Interviewer: Which surface does this antibody Fv cover on its target, an actinomycete Asp23 family protein with a cell envelope-related function?

The target is: MNSGNADDLRGAHAERIAEAVLGHPCVVRLDGGEHGTVATYLPGRRVTGVRVDPDGVGTAEVCVVLRLLRPVPELVDEIRAGLREVVGDSPVDVTVADVLTPDEPEEPPRTAGDRGELTE

The starting binder is: VH: QVQLVQSGAEVKKPGASVKVSCKGSGYISTLSRFHWVRQAPGQRLEWIGEILLLDGDTKYNQKFKGRVTLTVDISASTAYMELSSLRSEDTAVYYCARRESGSGRLIIIWGQGTLVTVSS VL: DVVMTQSPLSLPVTPGEPASISCRSSQSFESSYQRLYLNWYLQKPGQSPQLLIYGLSIRASGVPDRFSGSGSGTDFTLKISRVEAEDVGVYYCMQTFQAPYTFGQGTKVEIK

Modelled complex:
């Protein structure tokens, strides 16, 4: 949270973008893309699904999984609109890694052992 | 499972202030947004405001402008709502709620509520 | 402020019957984007509110499929296809598109 160095500021910016993207009801989750390359890498951590330039002023990239309640181009435009208070008029590249149908579950049904009982 | 535990009931006189705490158990993401909502006896729910844990960014219902202050203590995983210049109309149950999204469907967790009674 | 107006305010039902709750907003949610910020809550007796529907029509985790939401413009509806005893409580619509976020008056659903 503190602005102790450039990585803290870039991390905070990436997290603000992530929070704004996740605010859209049709966004199921942020996703790192096919090879995990959409992320902001920081010392000891990363912000998956959001890539920002080191100086925070270039094109931001976000990668999402969407629930397909409406056409993808409309959902993408809405995500961009929701980011305006964070990135202003800077362009945002939005990658849709996957879509779910309106009723599709986010995860498969779990077995009886999944409820915090065993280490995998 | 994260739970929100609020501070206990309070009885105040008109003109006093009250500060209600809302403590999360377990991990709390800095992308969490805490909301404060009240419910006077027999009345509808009324939104007071919200605060983002990441950087303390706030929005207030203008009805409470100048009388409400929301703060967070990140290290204690605790959100606070302070309401000043209390009136008898402020008698209500005050709830905190934590909005969280990410992996799947939206999750909102509510505290148990804190009764604040303002009487002469 | 956007005023949300629910009807009916009291809804006695027999278990197994359908129920329908209306919510009307004072401002039109003309775009499909704006309507994504229409939500429904249930407050069971003696409990804190719990989220039922968000994004106009998306059921929250653990909410049975007998609950559905829909609407456009100023008119929004929550339907319960077959009311069960555990469904008693007060139902609220809520808009979160424009601050201050606002709730309807509530609809008390009770078994007759």
């Amino acid at each position: 949270m503190n602005s102790g160095n450039a990585d803290d500021l870039r991390g905070a910016h990436a997290e603000r973008i992530a929070e704004a993207v996740l605010g859209h009801p049709c966004v199921v989750r942020l996703d790192g893309g096919e090879h995990g390359t959409v992320a902001t890498y920081l010392p000891g951590r990363r912000v998956t699904g959001v890539r920002v330039d080191p100086d925070g002023v270039g094109t931001a990239e976000v990668c999402v999984v969407l629930r397909l309640l409406r056409p993808v181009p409309e959902l993408v435009d809405e995500i961009r609109a929701g980011l305006r208070e964070v990135v202003g008029d800077s362009p945002v590249d939005v990658t849709v890694a996957d879509v779910l149908t309106p009723d599709e579950p986010e995860e498969p049904p779990r077995t009886a052992g999944d409820r915090g009982e065993l280490t995998e | 499972q994260v739970q929100l535990v609020q501070s206990g009931a309070e009885v105040k006189k008109p003109g006093a202030s009250v500060k209600v705490s809302c403590k999360g158990s377990g991990y709390i993401s800095t992308l969490s947004r805490f909301h404060w909502v009240r419910q006077a006896p027999g009345q509808r729910l009324e939104w007071i405001g919200e605060i983002l844990l990441l950087d303390g960014d706030t929005k207030y219902n203008q009805k409470f402008k100048g009388r409400v202050t929301l703060t967070v203590d990140i290290s204690a995983s605790t959100a606070y709502m302070e309401l000043s210049s209390l009136r008898s109309e402020d008698t209500a149950v005050y709830y905190c709620a934590r909005r969280e999204s990410g992996s799947g469907r939206l999750i909102i967790i509510w505290g148990q509520g804190t009764l604040v009674t303002v009487s002469s | 402020d956007v005023v949300m107006t629910q009807s009916p305010l009291s809804l006695p039902v027999t278990p197994g019957e359908p129920a329908s709750i209306s919510c009307r907003s004072s401002q039109s949610f003309e775009s499909s984007y704006q309507r994504l910020y229409l939500n429904w809550y249930l407050q069971k007796p003696g409990q804190s509110p719990q989220l039922l529907i968000y994004g106009l029509s998306i059921r929250a985790s653990g909410v049975p499929d007998r609950f559905s939401g829909s609407g456009s413009g100023t008119d929004f509806t929550l339907k319960i296809s077959r009311v069960e005893a555990e469904d008693v409580g007060v139902y609220y619509c809520m808009q979160t598109f424009q601050a201050p976020y606002t709730f309807g008056q509530g609809t008390k659903v009770e078994i007759k």

Designer: It covers a helix bearing E15, R16 and E19, the following loop around P25, and a neighbouring patch including R70, E78 and the acidic stretch from D103 to E106. Binder residues take H: for the heavy chain or L: for the light, and target residues have no prefix. Numbering is sequential along each chain, not by an antibody scheme. Every structure and change in binding here is computed rather than measured.

Interviewer: The first round is L:S32P, in CDR-L1, where the serine lies against R70 and hydrogen-bonds to it. How is the favourability of binding affected?

Designer: It is predicted to go up, so this becomes the incumbent, the best design so far and the base for further mutations. Proline gives up the hydrogen bond but still rests on R70. Its ring may steady the loop in a useful shape.

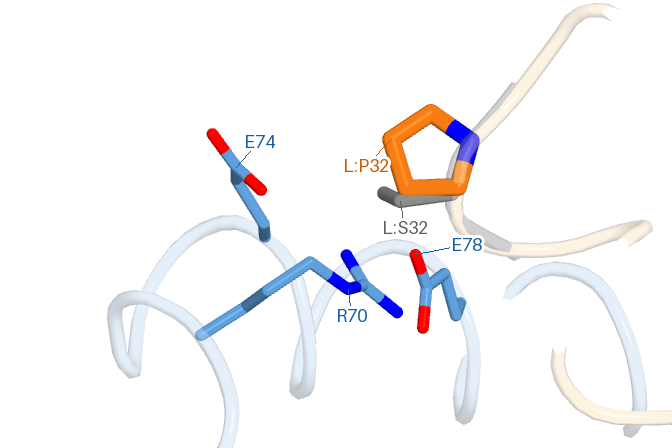
L:S32P near R70, E74 and E78, with the old side chain gray, the new one orange and target residues blue. Dashes in these pictures mark polar contacts in a single prediction; the description keeps to bonds found in a majority of the models.

Interviewer: L:L36, in the same loop, sits against P25 and C26. Can L:L36V be regarded as beneficial?

Designer: No, it is predicted to be highly detrimental, and no reliable binding arrangement emerges. Valine is shorter and branches nearer the backbone, so it may fail to reach this nonpolar patch.

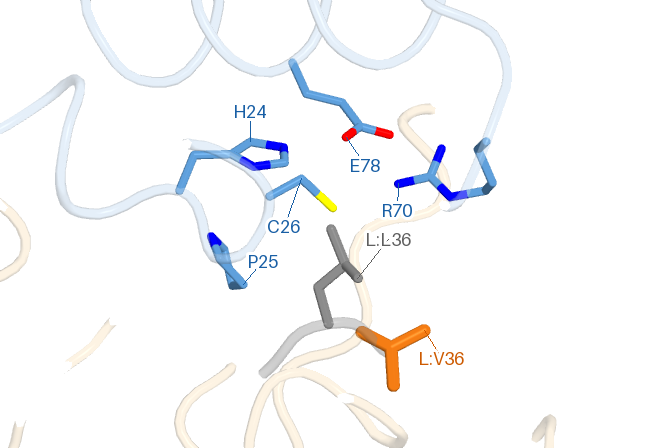
L:L36V overlaid on the earlier pose, with H24, P25, C26, R70 and E78.

Interviewer: H:S101 in CDR-H3 grazes L22, while L:Y33 in CDR-L1 contacts H24 and E78. H:S101E together with L:Y33P would impair recognition. True?

Designer: True, predicted recognition suffers badly, and the binder cannot be placed with confidence. A charge beside nonpolar L22 could be costly, as could losing the aromatic ring, but this pairing cannot separate the two.

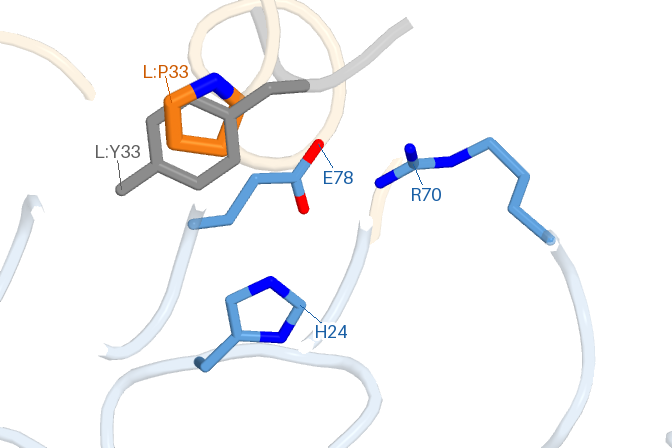
L:Y33P with H24, R70 and E78.

Interviewer: Now H:S101E, again replacing the serine near L22, comes with L:A99R, at a CDR-L3 alanine with no consistent target contact. Is that affinity-enhancing, affinity-reducing or neutral?

Designer: Strongly affinity-reducing in the prediction, with no trustworthy pose. H:S101E appears in both unfavourable pairs, which makes it a suspect, though the bulky new arginine could do its own harm.

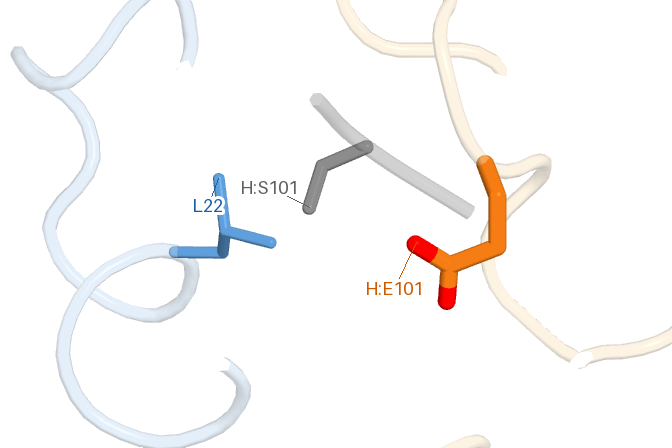
H:S101E overlaid on the earlier pose, beside L22.

Interviewer: H:L31 in CDR-H1 leans on E15 and E19 of the helix. Would H:L31W likely compromise the binder's hold?

Designer: Yes, the predicted hold is far weaker. There is no dependable structure to inspect, but tryptophan may simply be too large to fit against the helix.

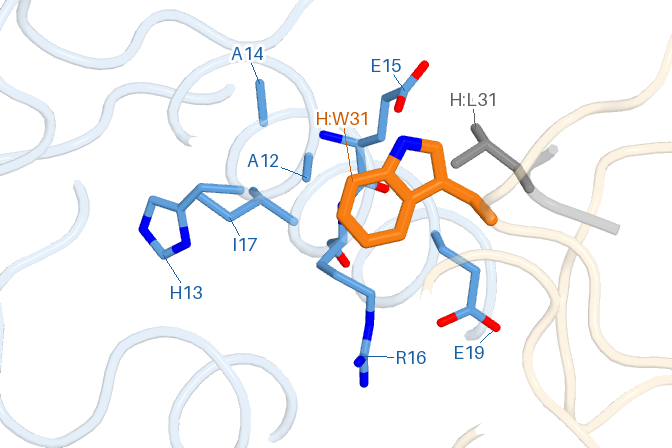
H:L31W overlaid on the earlier pose, with the helix around E15, R16 and E19.

Interviewer: H:D55 in CDR-H2 forms a salt bridge with R16. Does H:D55L raise, lower or preserve binding?

Designer: It lowers predicted binding sharply. Leucine still touches R16 but cannot pair with its charge. The binder shifts, gaining CDR-H3 hydrogen bonds to G23, P25 and R67, while losing one to V28 and some packing on E15 and R16. The salt bridge probably helps hold the heavy chain in place.

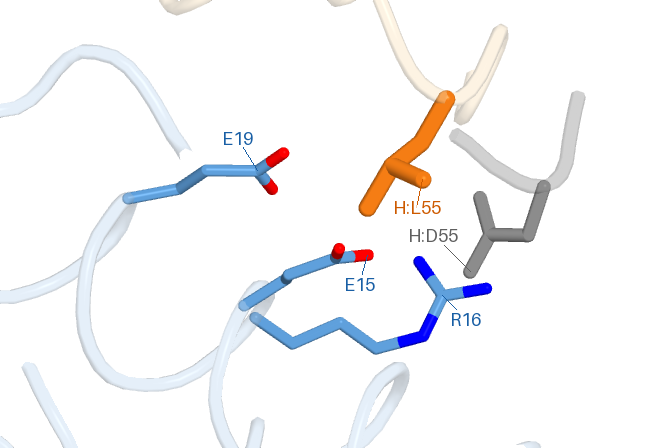
H:D55L with E15, R16 and E19.

Interviewer: H:L52 in CDR-H2 lies against R16 and E19, and H:S103 in CDR-H3 brushes V28 and E106. What do H:L52F and H:S103G together do to the favourability of binding?

Designer: It is computed to fall a long way. Phenylalanine keeps only E19, and glycine just reaches L22. In the shifted pose, H:L54 leaves R16 and H:R105 loses its backbone hydrogen bond to E106. Extra bulk at the helix or a looser CDR-H3 could be responsible.

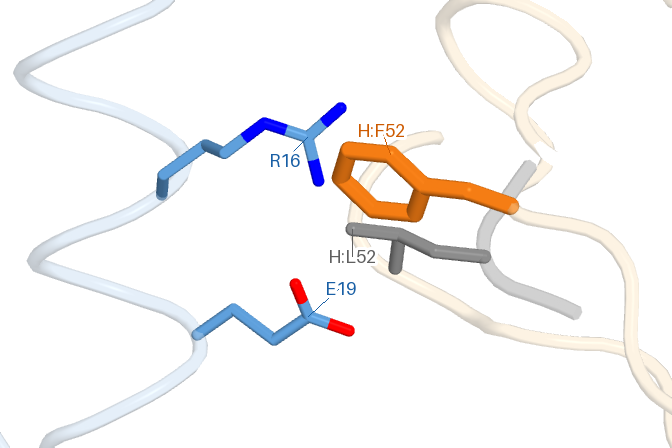
H:L52F with R16 and E19.

Interviewer: H:R105 in CDR-H3 meets E106 through packing, a salt bridge and a backbone hydrogen bond, but sits near the like-charged R67. Is H:R105F beneficial for engagement?

Designer: No, it is modelled as very detrimental. Phenylalanine settles on G23, the backbone of H:G104 switches its hydrogen bond from V28 to L22, and H:L54 loses R16. Pairing with E106 apparently outweighs any repulsion from R67 in this design.

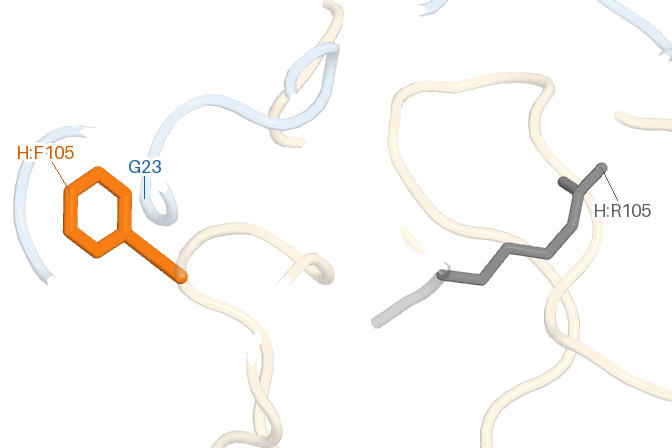
H:R105F beside G23, with the old binder overlaid on the new pose.

Interviewer: In the incumbent, H:D57 of CDR-H2 only skims R16, as H:S103 does V28 and E106. Suppose I say H:D57F with H:S103R would impair recognition. True?

Designer: True, and severely, according to the prediction, which yields no convincing pose. Such faint contacts do not explain the loss, though both mutations add bulk and make the binder more positive near target arginines.

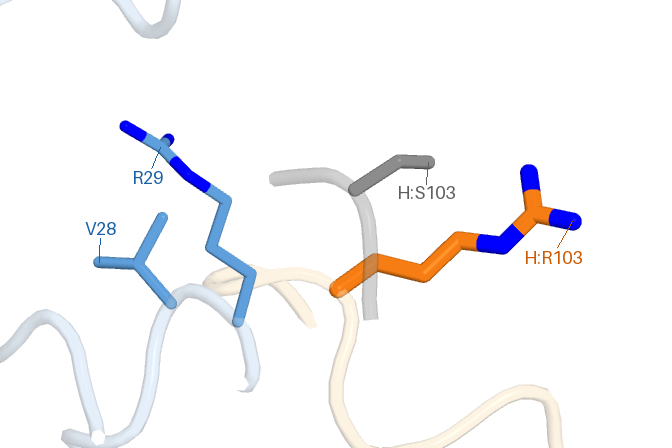
H:S103R overlaid on the earlier pose, with V28 and R29.

Interviewer: H:L31 contacts E15 and E19, and L:Y37 in CDR-L1 rests on P25. How would you classify the effect on affinity of H:L31I with L:Y37F?

Designer: As affinity-enhancing in the prediction, so both join L:S32P in the new incumbent. The pose adjusts, with isoleucine against E15, A18 and L22, and H:T30 gaining a hydrogen bond to E15. Phenylalanine keeps the P25 contact. Isoleucine may suit the nonpolar part of the helix better, but neither mutation can be credited alone.

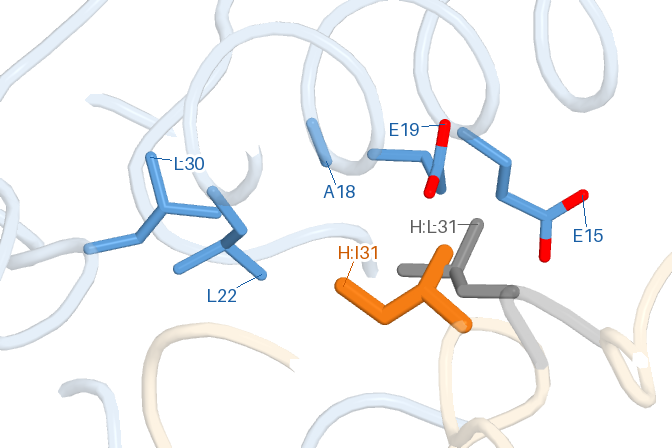
H:L31I with E15, A18, E19, L22 and L30.

Interviewer: H:S103 now lightly touches L22 and V27. Would H:S103G by itself be likely to loosen the hold?

Designer: Yes, the expected hold is weaker. Glycine skims L22, H24, P25 and V27, and the shifted binder gains a hydrogen bond from L:Y54 to E106 and a salt bridge from L:R59 to D103. Those gains do not account for the decline. Perhaps a more flexible loop costs more to order.

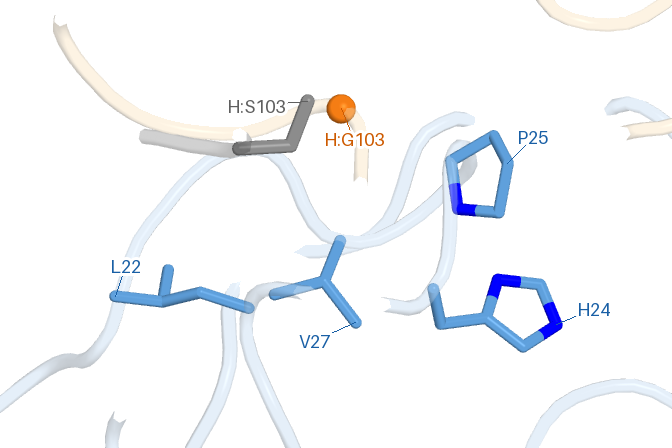
H:S103G with L22, H24, P25 and V27.

Interviewer: H:L54 in CDR-H2 presses against E15. Tell me whether H:L54A raises, lowers or preserves binding.

Designer: It greatly lowers computed binding. Alanine makes no lasting contact, and the binder moves. Leucine's length probably lets it cover the nonpolar stem of the glutamate, which a methyl group cannot reach.

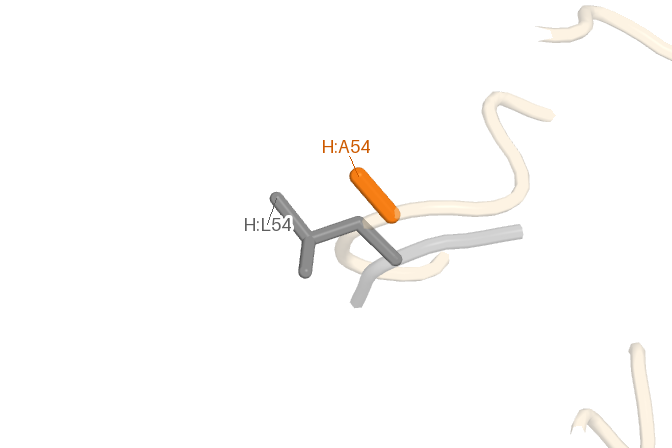
H:L54A with the old binder overlaid on the new pose and no target residue near enough to draw.

Interviewer: H:T30 in CDR-H1 hydrogen-bonds to E15. L:Y33 now nestles among H24, P25, C26, L69, R70, L75 and E78, with a hydrogen bond to E78. How does the favourability of binding respond to H:T30R plus L:Y33P?

Designer: It is predicted to go down. The new arginine forms a salt bridge with E15, although near the positive R45, and H:D57 gains one with R16. Proline retains only packing on E78, while L:P32 loses R70 and L:L36 loses C26 as the pose shifts. The added charge pairs seem insufficient to make up for the emptied tyrosine site.

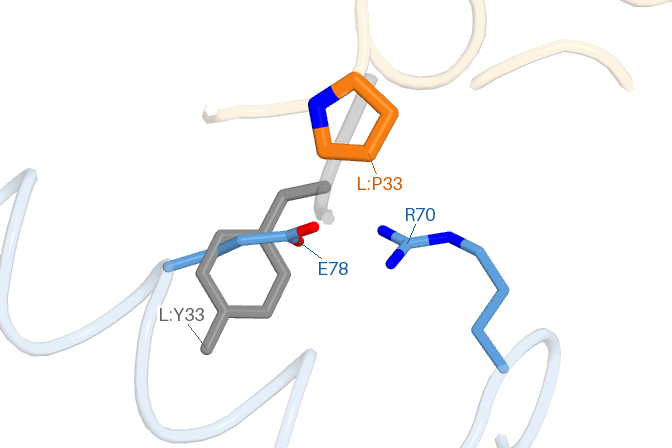
L:Y33P near R70 and E78, with the old binder overlaid on the new pose.

Interviewer: H:I31 sits on E15, A18 and L22. Can H:I31N count as beneficial?

Designer: No, the predicted harm is large. Asparagine finds no stable contact, and the binder shifts, taking H:L52 off E19 and H:L54 off E15. Alongside the tryptophan result, this suggests the position needs both nonpolar character and moderate size.

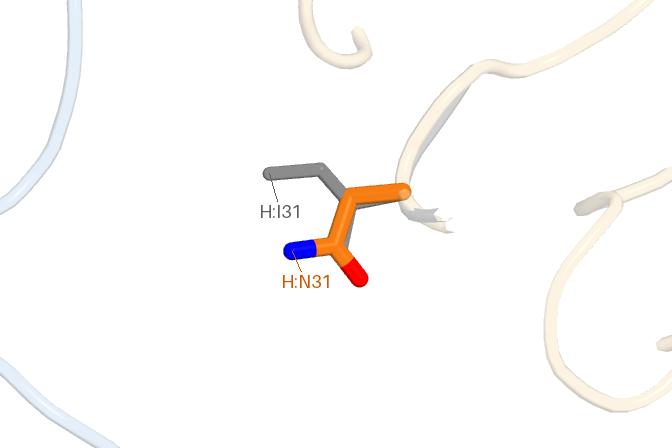
H:I31N with the old binder overlaid on the new pose and no target residue within drawing range.

Interviewer: L:Y33F keeps the ring that lies between the P25 loop and L69, R70 and L75, and removes the hydroxyl that bonds to E78. True or false: recognition would be impaired?

Designer: True, modelled recognition is far poorer, and the binder's placement becomes uncertain. Since only the hydroxyl changes, its hydrogen bond to E78 is probably important.

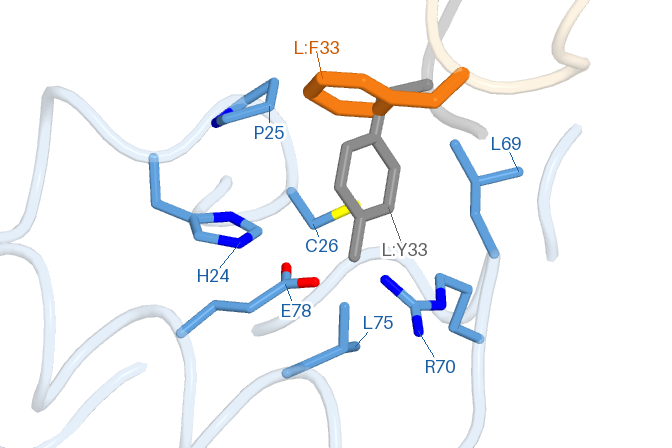
L:Y33F overlaid on the earlier pose, with H24, P25, C26, L69, R70, L75 and E78.

Interviewer: Take H:L54S with H:S103G, replacing the leucine on E15 and the serine that grazes L22 and V27. Does that pair enhance affinity, reduce it or leave it alone?

Designer: It reduces predicted affinity greatly. The binder adopts a different pose in which neither new residue steadily touches the target. Glycine is already unfavourable alone, and serine at H:54 probably lacks reach, as alanine does.

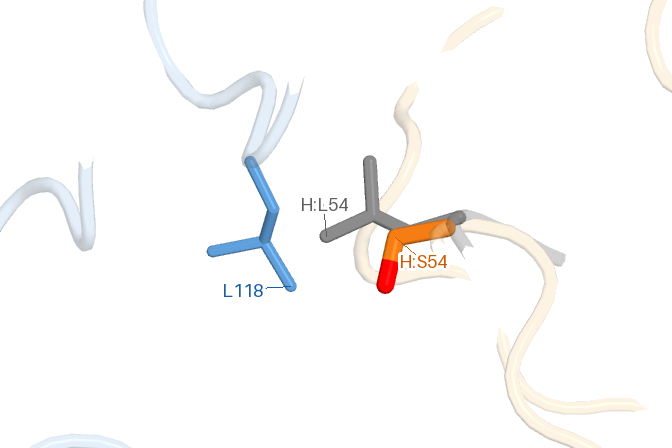
H:L54S near L118, with the old binder overlaid on the new pose.

Interviewer: Would H:L54S with L:Y33P compromise the hold? That replaces the same leucine on E15 and the tyrosine bonded to E78.

Designer: Yes, the prediction is much worse, with no credible pose. Each mutation removes a side chain that other rounds suggest matters, so both chains may lose their footing.

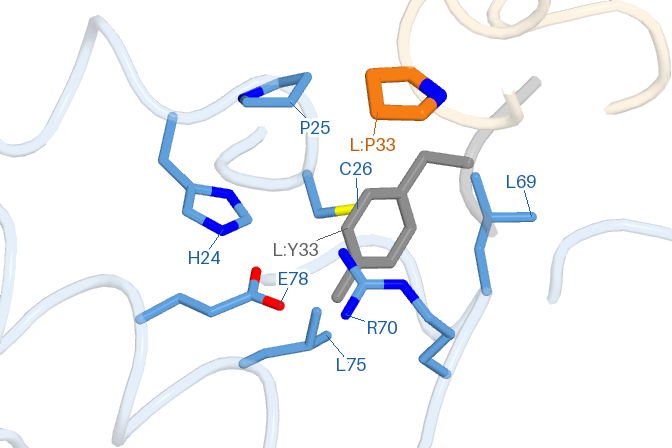
L:Y33P with H24, P25, C26, L69, R70, L75 and E78.

Interviewer: Which design comes out best overall?

Designer: The incumbent carrying L:S32P, H:L31I and L:Y37F. It is predicted to bind far better than the start, with moderate confidence in its interface.

Its sequence is: VH: QVQLVQSGAEVKKPGASVKVSCKGSGYISTISRFHWVRQAPGQRLEWIGEILLLDGDTKYNQKFKGRVTLTVDISASTAYMELSSLRSEDTAVYYCARRESGSGRLIIIWGQGTLVTVSS VL: DVVMTQSPLSLPVTPGEPASISCRSSQSFESPYQRLFLNWYLQKPGQSPQLLIYGLSIRASGVPDRFSGSGSGTDFTLKISRVEAEDVGVYYCMQTFQAPYTFGQGTKVEIK

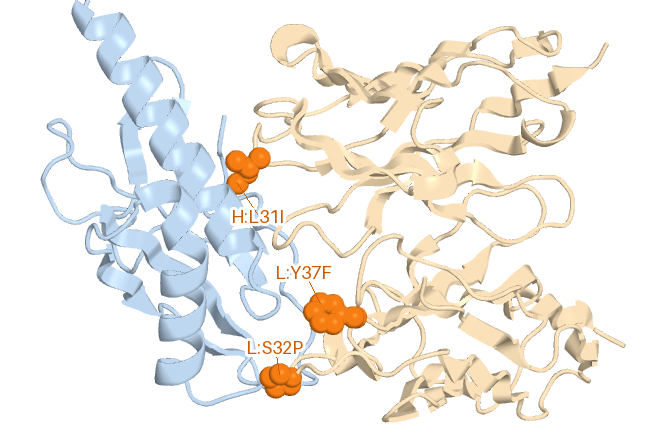
The whole final complex, with the target pale blue, the binder pale orange and side chains that differ from the start as orange spheres.

Interviewer: So what does this target want from a binder?

Designer: Along the helix, the predictions favour medium-sized aliphatic side chains: H:I31 on E15, A18 and L22, H:L52 on E19, and H:L54 on E15. Complementary polar groups surround them, with H:D55 pairing with R16, H:R33 with E19, and H:T30 hydrogen-bonding to E15.

In CDR-L1, they favour L:Y33 with both ring and hydroxyl, a full-length leucine at L:36, an aromatic ring at L:37 over P25, and proline at L:32 beside R70. The acidic stretch draws positive partners, with L:R35 meeting D103 and H:R99 meeting E106 in the final model.

They argue against shortening the contact leucines, putting a very large or polar residue at H:31, exchanging the charge of H:D55 or H:R105 for a hydrophobic group, or placing glycine at H:103. Glutamate at H:101 is suspect, though seen only in pairs. Above all, the predictions favour keeping the helix packing and the tyrosine site intact, even over gaining polar contacts elsewhere.